# Mutating a minibinder against a DUF3253 protein

The target was a DUF3253 domain-containing protein from Chelatococcus reniformis.

Target sequence: MTRLTGSAHHPCMARDETTSGQASAPDGARSGPPRPATAVAAQLEAAVFALIDRRGPGKTLDPTEVARAVGGMHPEGWGPLMQPLRRILAALAKDGRIVIYRKGKPIDPGDIRGIYRIGRAPPP

Starting binder: QRYYSSRSEIRRFIYLNFDLSLKEIDDIVDTVEYLLIEERGTDLIISEKELIIYVYQYKYSNAQ

Predicted starting complex, target first:
Amino acid sequence: MTRLTGSAHHPCMARDETTSGQASAPDGARSGPPRPATAVAAQLEAAVFALIDRRGPGKTLDPTEVARAVGGMHPEGWGPLMQPLRRILAALAKDGRIVIYRKGKPIDPGDIRGIYRIGRAPPP
Amino acid sequence: QRYYSSRSEIRRFIYLNFDLSLKEIDDIVDTVEYLLIEERGTDLIISEKELIIYVYQYKYSNAQ
């Protein structure tokens, strides 16, 4: 009855035969208002620690990975997050919770510029 | 997808497509080379898409 040969077809192109019987669409069809700046800041900080934890000891991550985790993979979404992210990273580094690197060397959190990386804080 | 595999190719792409000084371009090229070779342990090869991301990171980091 069912064919098991190596035919590589996807036959599920539905025609305009019937209206969908699914009653309620989720409310995802409509954009909500812009997220408040404090919520964005909290999301960015959470993403920093989540990504540092996933990266593992002795590894660093790009700040654009953090921005993309919150703003999506298109530059219009993550690019505007880079300025507020830099401010968050400076504060975290001043508190000793992370280290900012440029070309493998720790830098002063007051001098975050250029292409830099984010790393775990050393143990106290 | 377009890839670049030398400092000269990377420099030329940045020079032709972005309004940056030669000093800034050389800083980007040096840093990208460091990240690919020393951090990742790969050859000097980068997709155009990833290179553009690093150029924008540089520009966003220097804007006020």
């Amino acid at each position: 009855m069912t064919r098991l040969t190596g035919s590589a077809h996807h036959p599920c192109m539905a025609r305009d035969e019937t209206t969908s019987g699914q009653a309620s669409a989720p409310d995802g069809a409509r954009s909500g208002p812009p997220r408040p700046a404090t919520a964005v800041a909290a999301q960015l900080e959470a993403a920093v620690f989540a990504l540092i934890d996933r990266r593992g000891p002795g590894k660093t991550l790009d700040p654009t990975e953090v921005a993309r985790a919150v703003g999506g993979m298109h530059p219009e979404g993550w690019g505007p997050l880079m300025q507020p992210l830099r401010r968050i990273l400076a504060a975290l580094a001043k508190d000793g919770r992370i280290v900012i690197y440029r070309k493998g060397k720790p830098i002063d959190p007051g001098d975050i510029r250029g292409i830099y990386r984010i790393g775990r804080a050393p143990p106290p | 997808q377009r890839y670049y595999s030398s400092r000269s190719e990377i420099r030329r792409f940045i020079y032709l497509n972005f309004d940056l000084s030669l000093k800034e371009i050389d800083d980007i090229v040096d840093t990208v080379e460091y990240l690919l070779i020393e951090e990742r342990g790969t050859d000097l090869i980068i997709s155009e898409k990833e290179l553009i991301i690093y150029v924008y990171q540089y520009k966003y980091s220097n804007a006020q």

Every structure and every effect on binding below was predicted by computer rather than measured.

1. The first variant combined L35F and E39D in the binder's helix 2 with Y60A in helix 3. Leu35 and Glu39 had contacted the target's Arg117, while Tyr60 covered its Trp78, Gly79 and Met82. The variant was predicted to bind far worse than the starting design, which remained the reference. No reliable complex emerged to show which mutation was responsible.

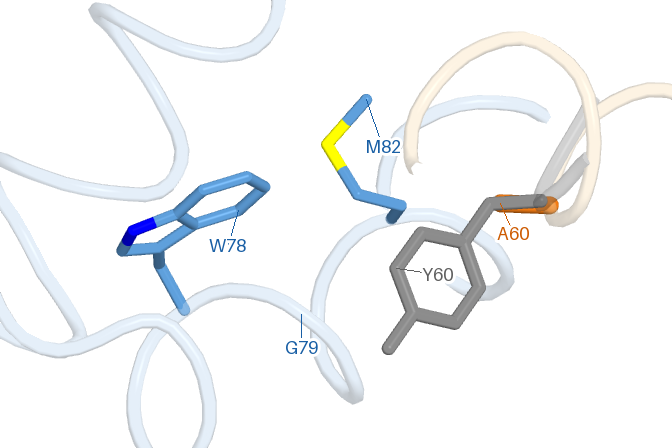
Y60A beside target Trp78, Gly79 and Met82, with the old side chain gray, the new one orange and target residues blue. These views use one predicted model apiece and draw its polar contacts as dashes; the discussion ignores those that don't recur across predictions.

2. Y34M and Y54N replaced two binder tyrosines. Tyr34 had rested on the target's Lys103 and Gly104, and Tyr54 had hydrogen-bonded to its Asp62. Following these mutations, predicted binding fell far below the reference. The binder could not be placed with confidence, perhaps because it needed at least one of those rings.

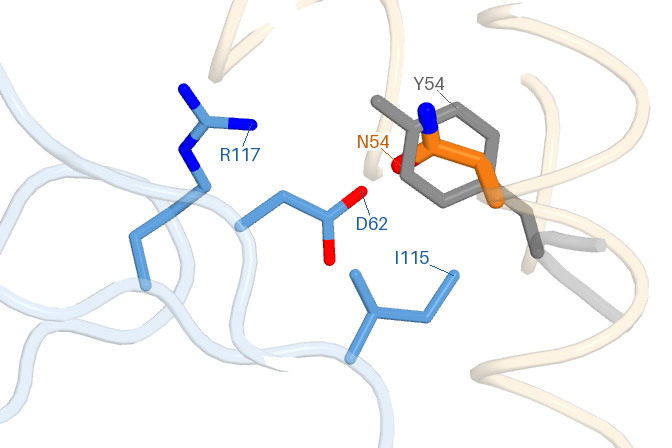
Y54N with target Asp62, Ile115 and Arg117.

3. T31S trimmed a helix 2 residue touching the target's Lys103 and Ile115, while K49E reversed a helix 3 charge with no lasting target contact. With both present, the modelled hold tightened, and this became the reference. Ser31 touched only Ile115, and Glu49 found no partner. Either reduced crowding or a more negative binder may have helped.

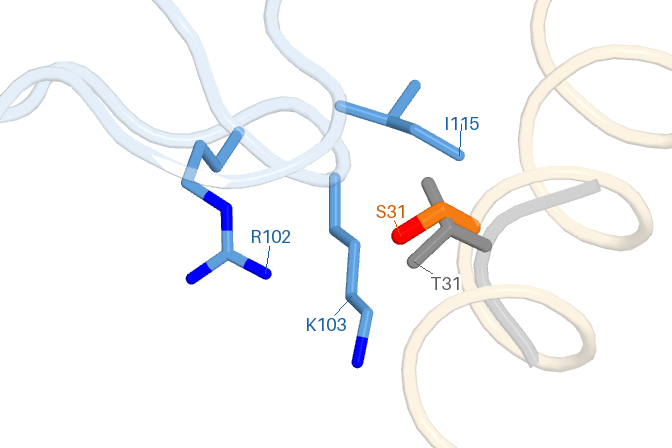
T31S with target Arg102, Lys103 and Ile115.

4. Y54F removed the hydroxyl from the helix 3 tyrosine contacting the target's Asp62 and Ile115. The variant was predicted to bind worse. Phe54 kept Ile115 but lost Asp62, and the binder shifted position, suggesting that the hydroxyl's hydrogen bond to that carboxylate had anchored it.

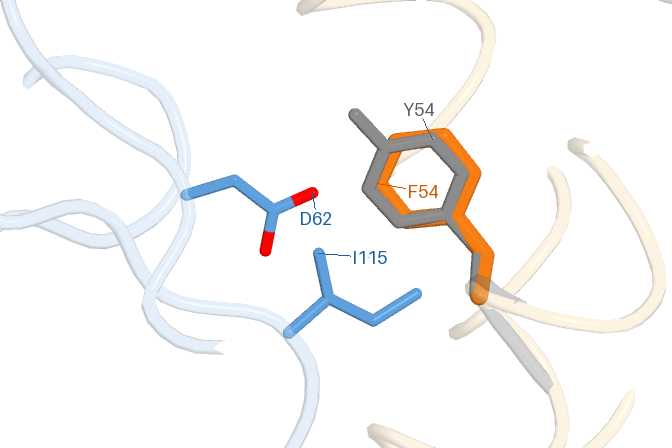
Y54F with target Asp62 and Ile115, the old binder overlaid on the new pose.

5. S31N came with the tail mutations A63V and Q64H. Ser31 had touched the target's Ile115, the Ala63 backbone had bonded to its Gln83, and Gln64 had grazed its Arg86. After these changes, computed binding was weaker than the reference's. Asn31 reached target Lys103 and the bond from position 63 vanished, either of which could have mattered.

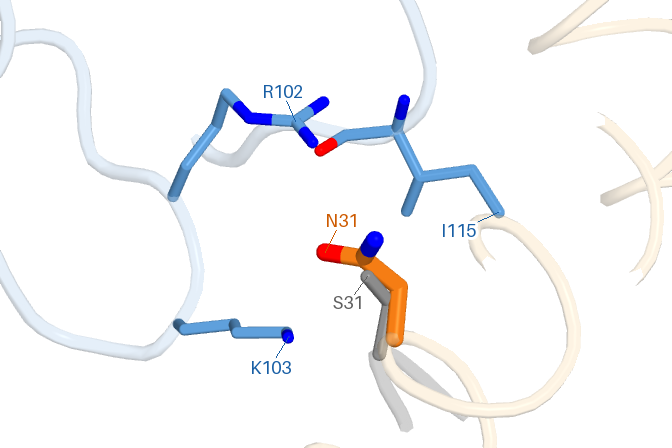
S31N with target Arg102, Lys103 and Ile115.

6. D30Y replaced a helix 2 aspartate paired with the target's Lys103, and S61I a helix 3 serine hydrogen-bonded to its Gly114 backbone. With both in place, the predicted hold loosened sharply. Tyr30 leaned on Lys103 and Ile61 reached residues including target Met82, but this packing apparently could not replace the lost polar bonds.

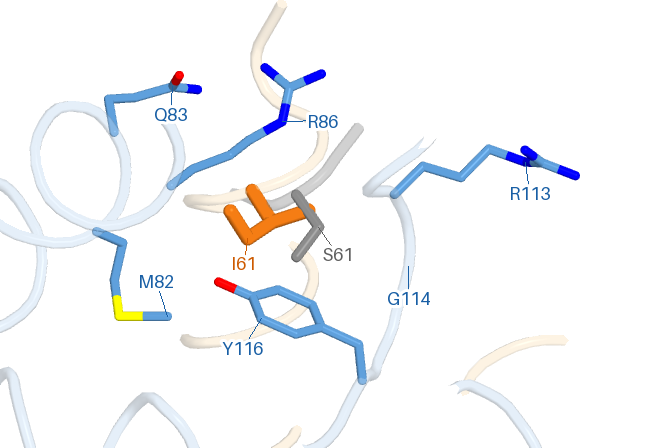
S61I with target Met82, Gln83, Arg86, Arg113, Gly114 and Tyr116.

7. Q57Y and S61L enlarged two helix 3 residues. Gln57 had lain against the target's Pro63, Thr64 and Ile115, and Ser61 against its Arg113 and Gly114. The variant was expected to bind far worse. Tyr57 spread onto target Asp62 and Met82, but Leu61 lacked serine's hydrogen bond and binder Ile28 left Ile115. The extra bulk may have spoiled the fit.

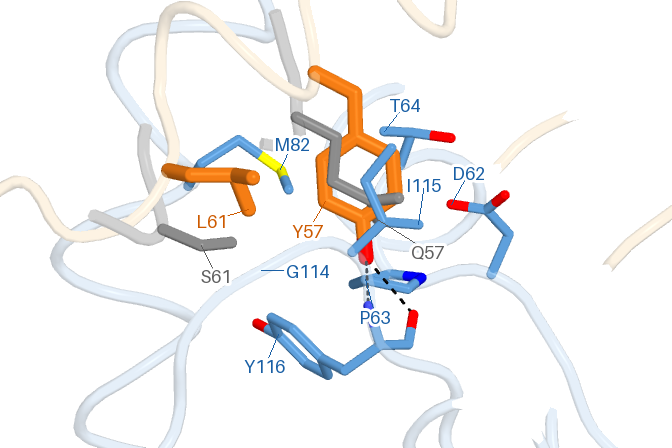
Q57Y and S61L with target Asp62, Pro63, Thr64, Met82, Gly114, Ile115 and Tyr116.

8. D27E, Y56R and A63Q came together. Asp27 in helix 2 had formed salt bridges with the target's Arg102 and Lys103, Tyr56 in helix 3 had no steady partner, and Ala63 had bonded to target Gln83. Following these mutations, predicted binding improved, giving a new reference. Glu27 only brushed target Arg113, Arg56 lay against its Pro75 and Trp78, and the Gln63 backbone bonded to its Gln83 and Arg86. The new contacts may have outweighed the lost bridges.

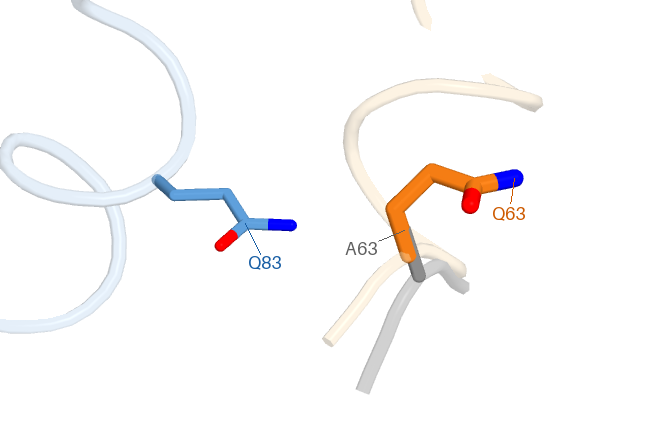
A63Q with target Gln83.

9. L35K changed the leucine against the target's Arg117, and I53L the helix 3 isoleucine against its Thr64. With this pair, the computed hold loosened greatly, leaving no trustworthy pose. Lysine beside arginine could have caused repulsion, though the altered branching at 53 might also have hurt.

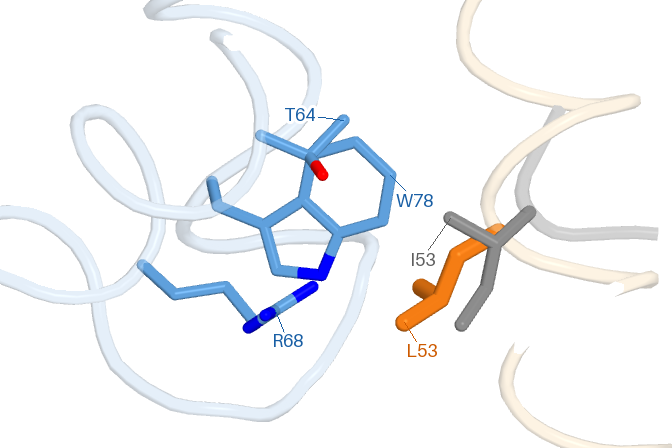
I53L with target Thr64, Arg68 and Trp78.

10. S31W and Y58N altered two residues touching the target's Ile115, with Tyr58 in helix 3 also covering its Gly114. The variant was predicted to bind far worse. Its placement was uncertain, but tryptophan may have crowded Ile115 while asparagine removed aromatic cover.

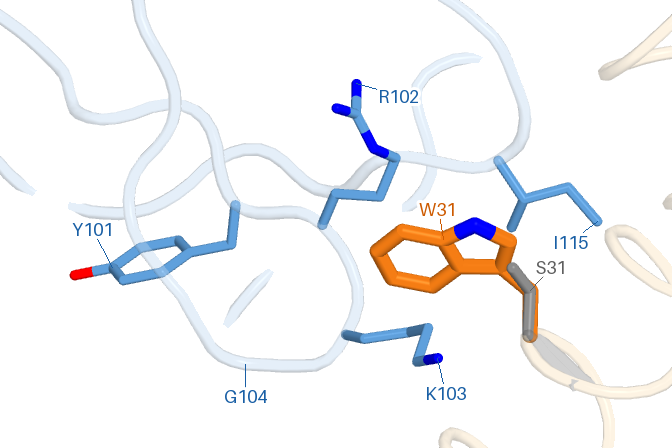
S31W overlaid on the earlier pose, with target Tyr101, Arg102, Lys103, Gly104 and Ile115.

11. Y34F took the hydroxyl off the helix 2 ring lying on the target's Lys103 and Gly104. Afterward, modelled binding roughly matched the reference, which was kept. Phe34 held both contacts, although binder Glu39 lost its bond to target Thr60. The ring seemed to do the work here.

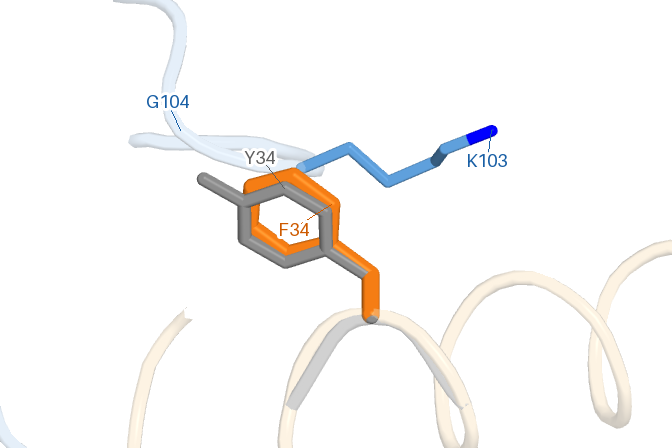
Y34F with target Lys103 and Gly104, the old binder overlaid on the new pose.

12. R56V and Y60Q shrank two helix 3 residues. Arg56 had touched the target's Pro75 and Trp78, and Tyr60 its Trp78, Gly79 and Met82. With both mutations, the predicted hold loosened. Val56 missed Pro75 and Gln60 missed Trp78, suggesting that this patch favored larger side chains.

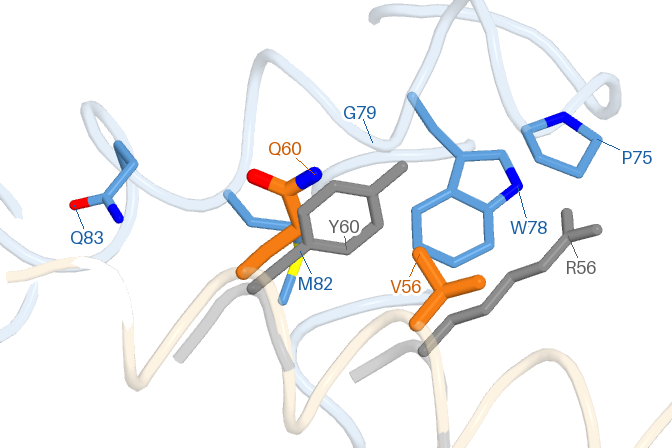
R56V and Y60Q with target Pro75, Trp78, Gly79, Met82 and Gln83.

13. L35I, S61N and Q63L were combined. Leu35 had touched the target's Arg117, Ser61 had bonded to its Gly114 and Arg86, and Gln63 to its Gln83 and Arg86. The variant was computed to bind worse. Ile35 and Asn61 kept those interactions, but Leu63 had no stable contact, and binder Gln57 lost a bond to the target's Tyr116 backbone. These losses may explain the decline.

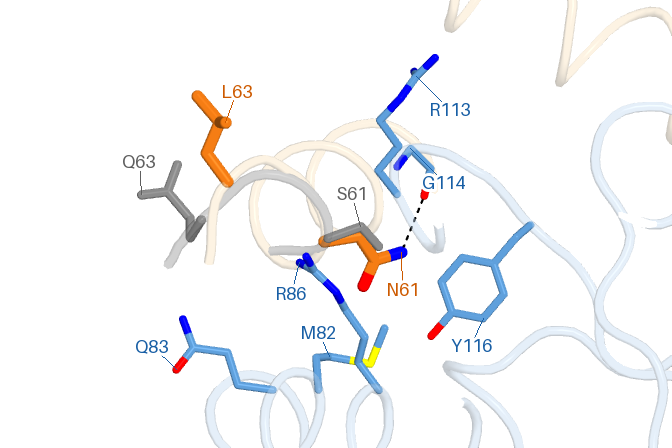
S61N and Q63L with target Met82, Gln83, Arg86, Arg113, Gly114 and Tyr116.

14. E27H replaced the glutamate that had only skimmed the target's Arg113. Following this mutation, predicted binding dropped far below the reference. His27 settled against target Arg102, which hardly explained the loss. Negative charge near this basic patch may have mattered even without a salt bridge.

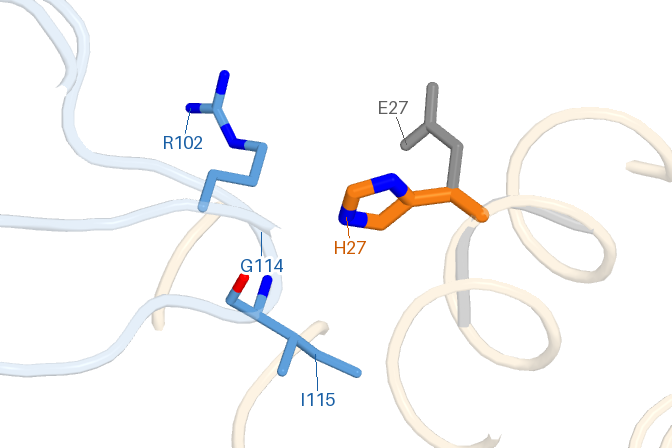
E27H with target Arg102, Gly114 and Ile115, the old binder overlaid on the new pose.

15. L35I, alone this time, reshaped the side chain against the target's Arg117. With it present, the modelled hold tightened, and the variant became the reference. Ile35 touched the same residue, so the contacts left the gain unexplained. The result suggested that S61N, Q63L or both had caused the decline in variant 13.

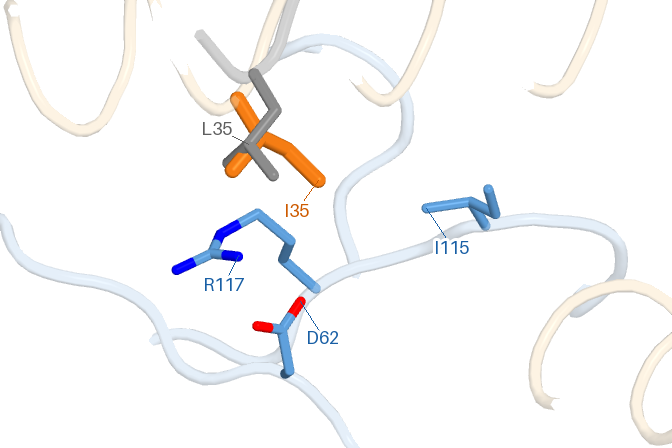
L35I with target Asp62, Ile115 and Arg117.

16. Q57E put a charge where Gln57 had touched the target's Pro63, Thr64, Met82 and Ile115 and bonded to its Tyr116 backbone. The variant was predicted to bind about equally, and the reference stood. Glu57 kept all those contacts, its similar shape apparently making up for the nearby negative charge of target Asp62.

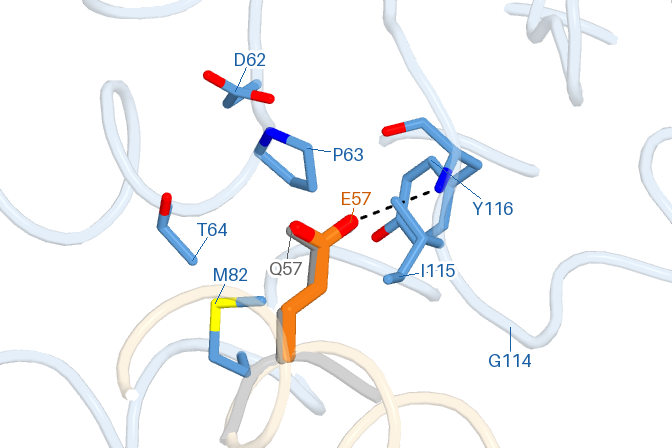
Q57E with target Asp62, Pro63, Thr64, Met82, Gly114, Ile115 and Tyr116.

17. S31M changed the serine on the target's Ile115, and Y60H the tyrosine on its Gly79 and Met82. After these mutations, expected binding was far weaker than the reference's. Those contacts survived, and Met31 added target Lys103. Crowding at 31 or the smaller, more polar ring at 60 could have been responsible.

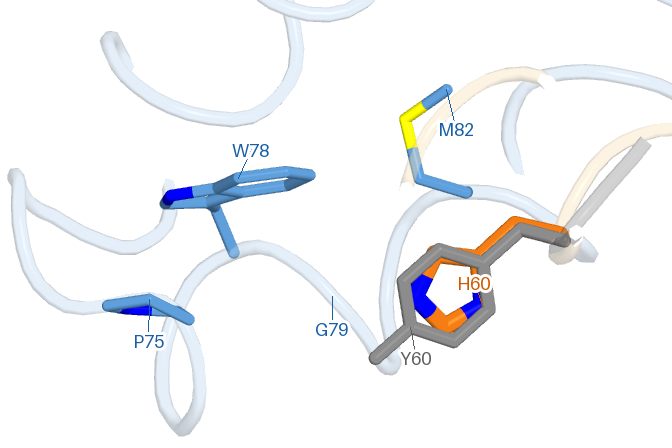
Y60H with target Pro75, Trp78, Gly79 and Met82.

18. S31D, R40L and R56Y each made the binder more negative. Ser31 had touched the target's Ile115, Arg40 in helix 2 had grazed its Asp62, and Arg56 had covered its Pro75 and Trp78. With all three, the predicted hold loosened sharply. The binder moved, Asp31 paired with target Arg102, and Leu40 and Tyr56 made only glancing contacts. The new salt bridge apparently could not offset the disruption.

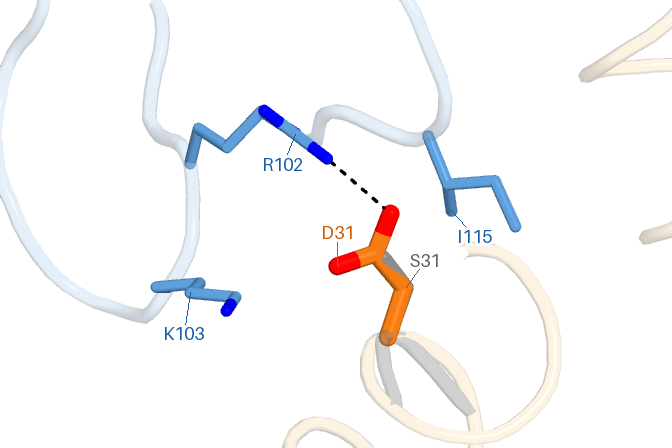
S31D with target Arg102, Lys103 and Ile115, the old binder overlaid on the new pose.

19. S31T restored threonine where serine had touched the target's Ile115, and N62H replaced a helix 3 asparagine bonded to its Gly114 backbone. The variant was predicted to bind worse. Thr31 again reached target Lys103, while His62 traded the hydrogen bond for contact with target Arg113. Either change could have contributed.

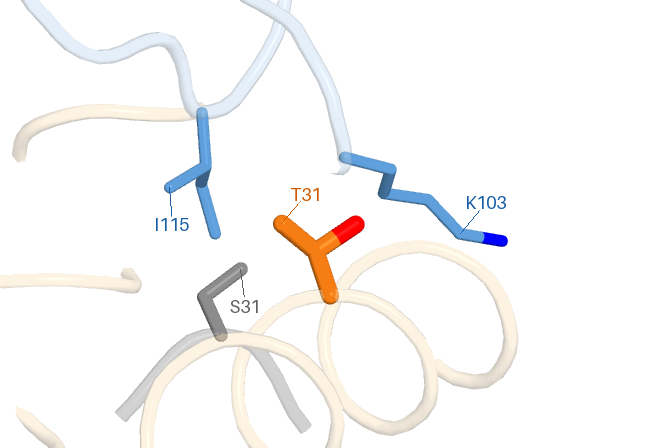
S31T with target Lys103 and Ile115.

The best design overall was variant 15, carrying D27E, T31S, L35I, K49E, Y56R and A63Q. It had a confidently modelled interface and was predicted to bind far better than the start.

Final binder: QRYYSSRSEIRRFIYLNFDLSLKEIDEIVDSVEYILIEERGTDLIISEEELIIYVRQYKYSNQQ

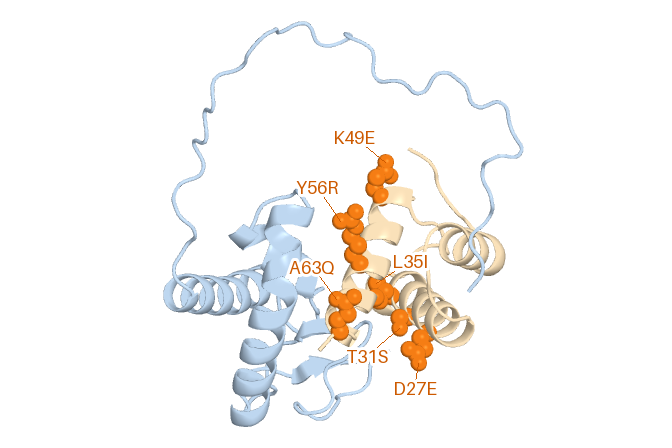
The final complex, with the target pale blue, the binder pale orange and side chains that differ from the start as orange spheres.

The predictions favored a binder that surrounded the target's Ile115 with Ile28, Ser31, Tyr54, Gln57 and Tyr58. Single mutations gave the firmest lessons: a tyrosine hydroxyl at 54 for target Asp62, isoleucine over leucine at 35 against target Arg117, and glutamate over histidine at 27. Position 34 accepted tyrosine or phenylalanine, and 57 glutamine or glutamate.

More tentatively, the combined mutations favored a small serine at 31, Glu39 paired with target Arg117, and the large Arg56 and Tyr60 along the target helix spanning Pro75 to Met82. They also favored compact polar residues at 61 and 62 that bonded to the target's Gly114 backbone. The changes to avoid, on these predictions, were extra bulk at 31, large hydrophobic residues at 57 and 61, positive charge at 35, and loss of the tyrosines at 54, 58 and 60.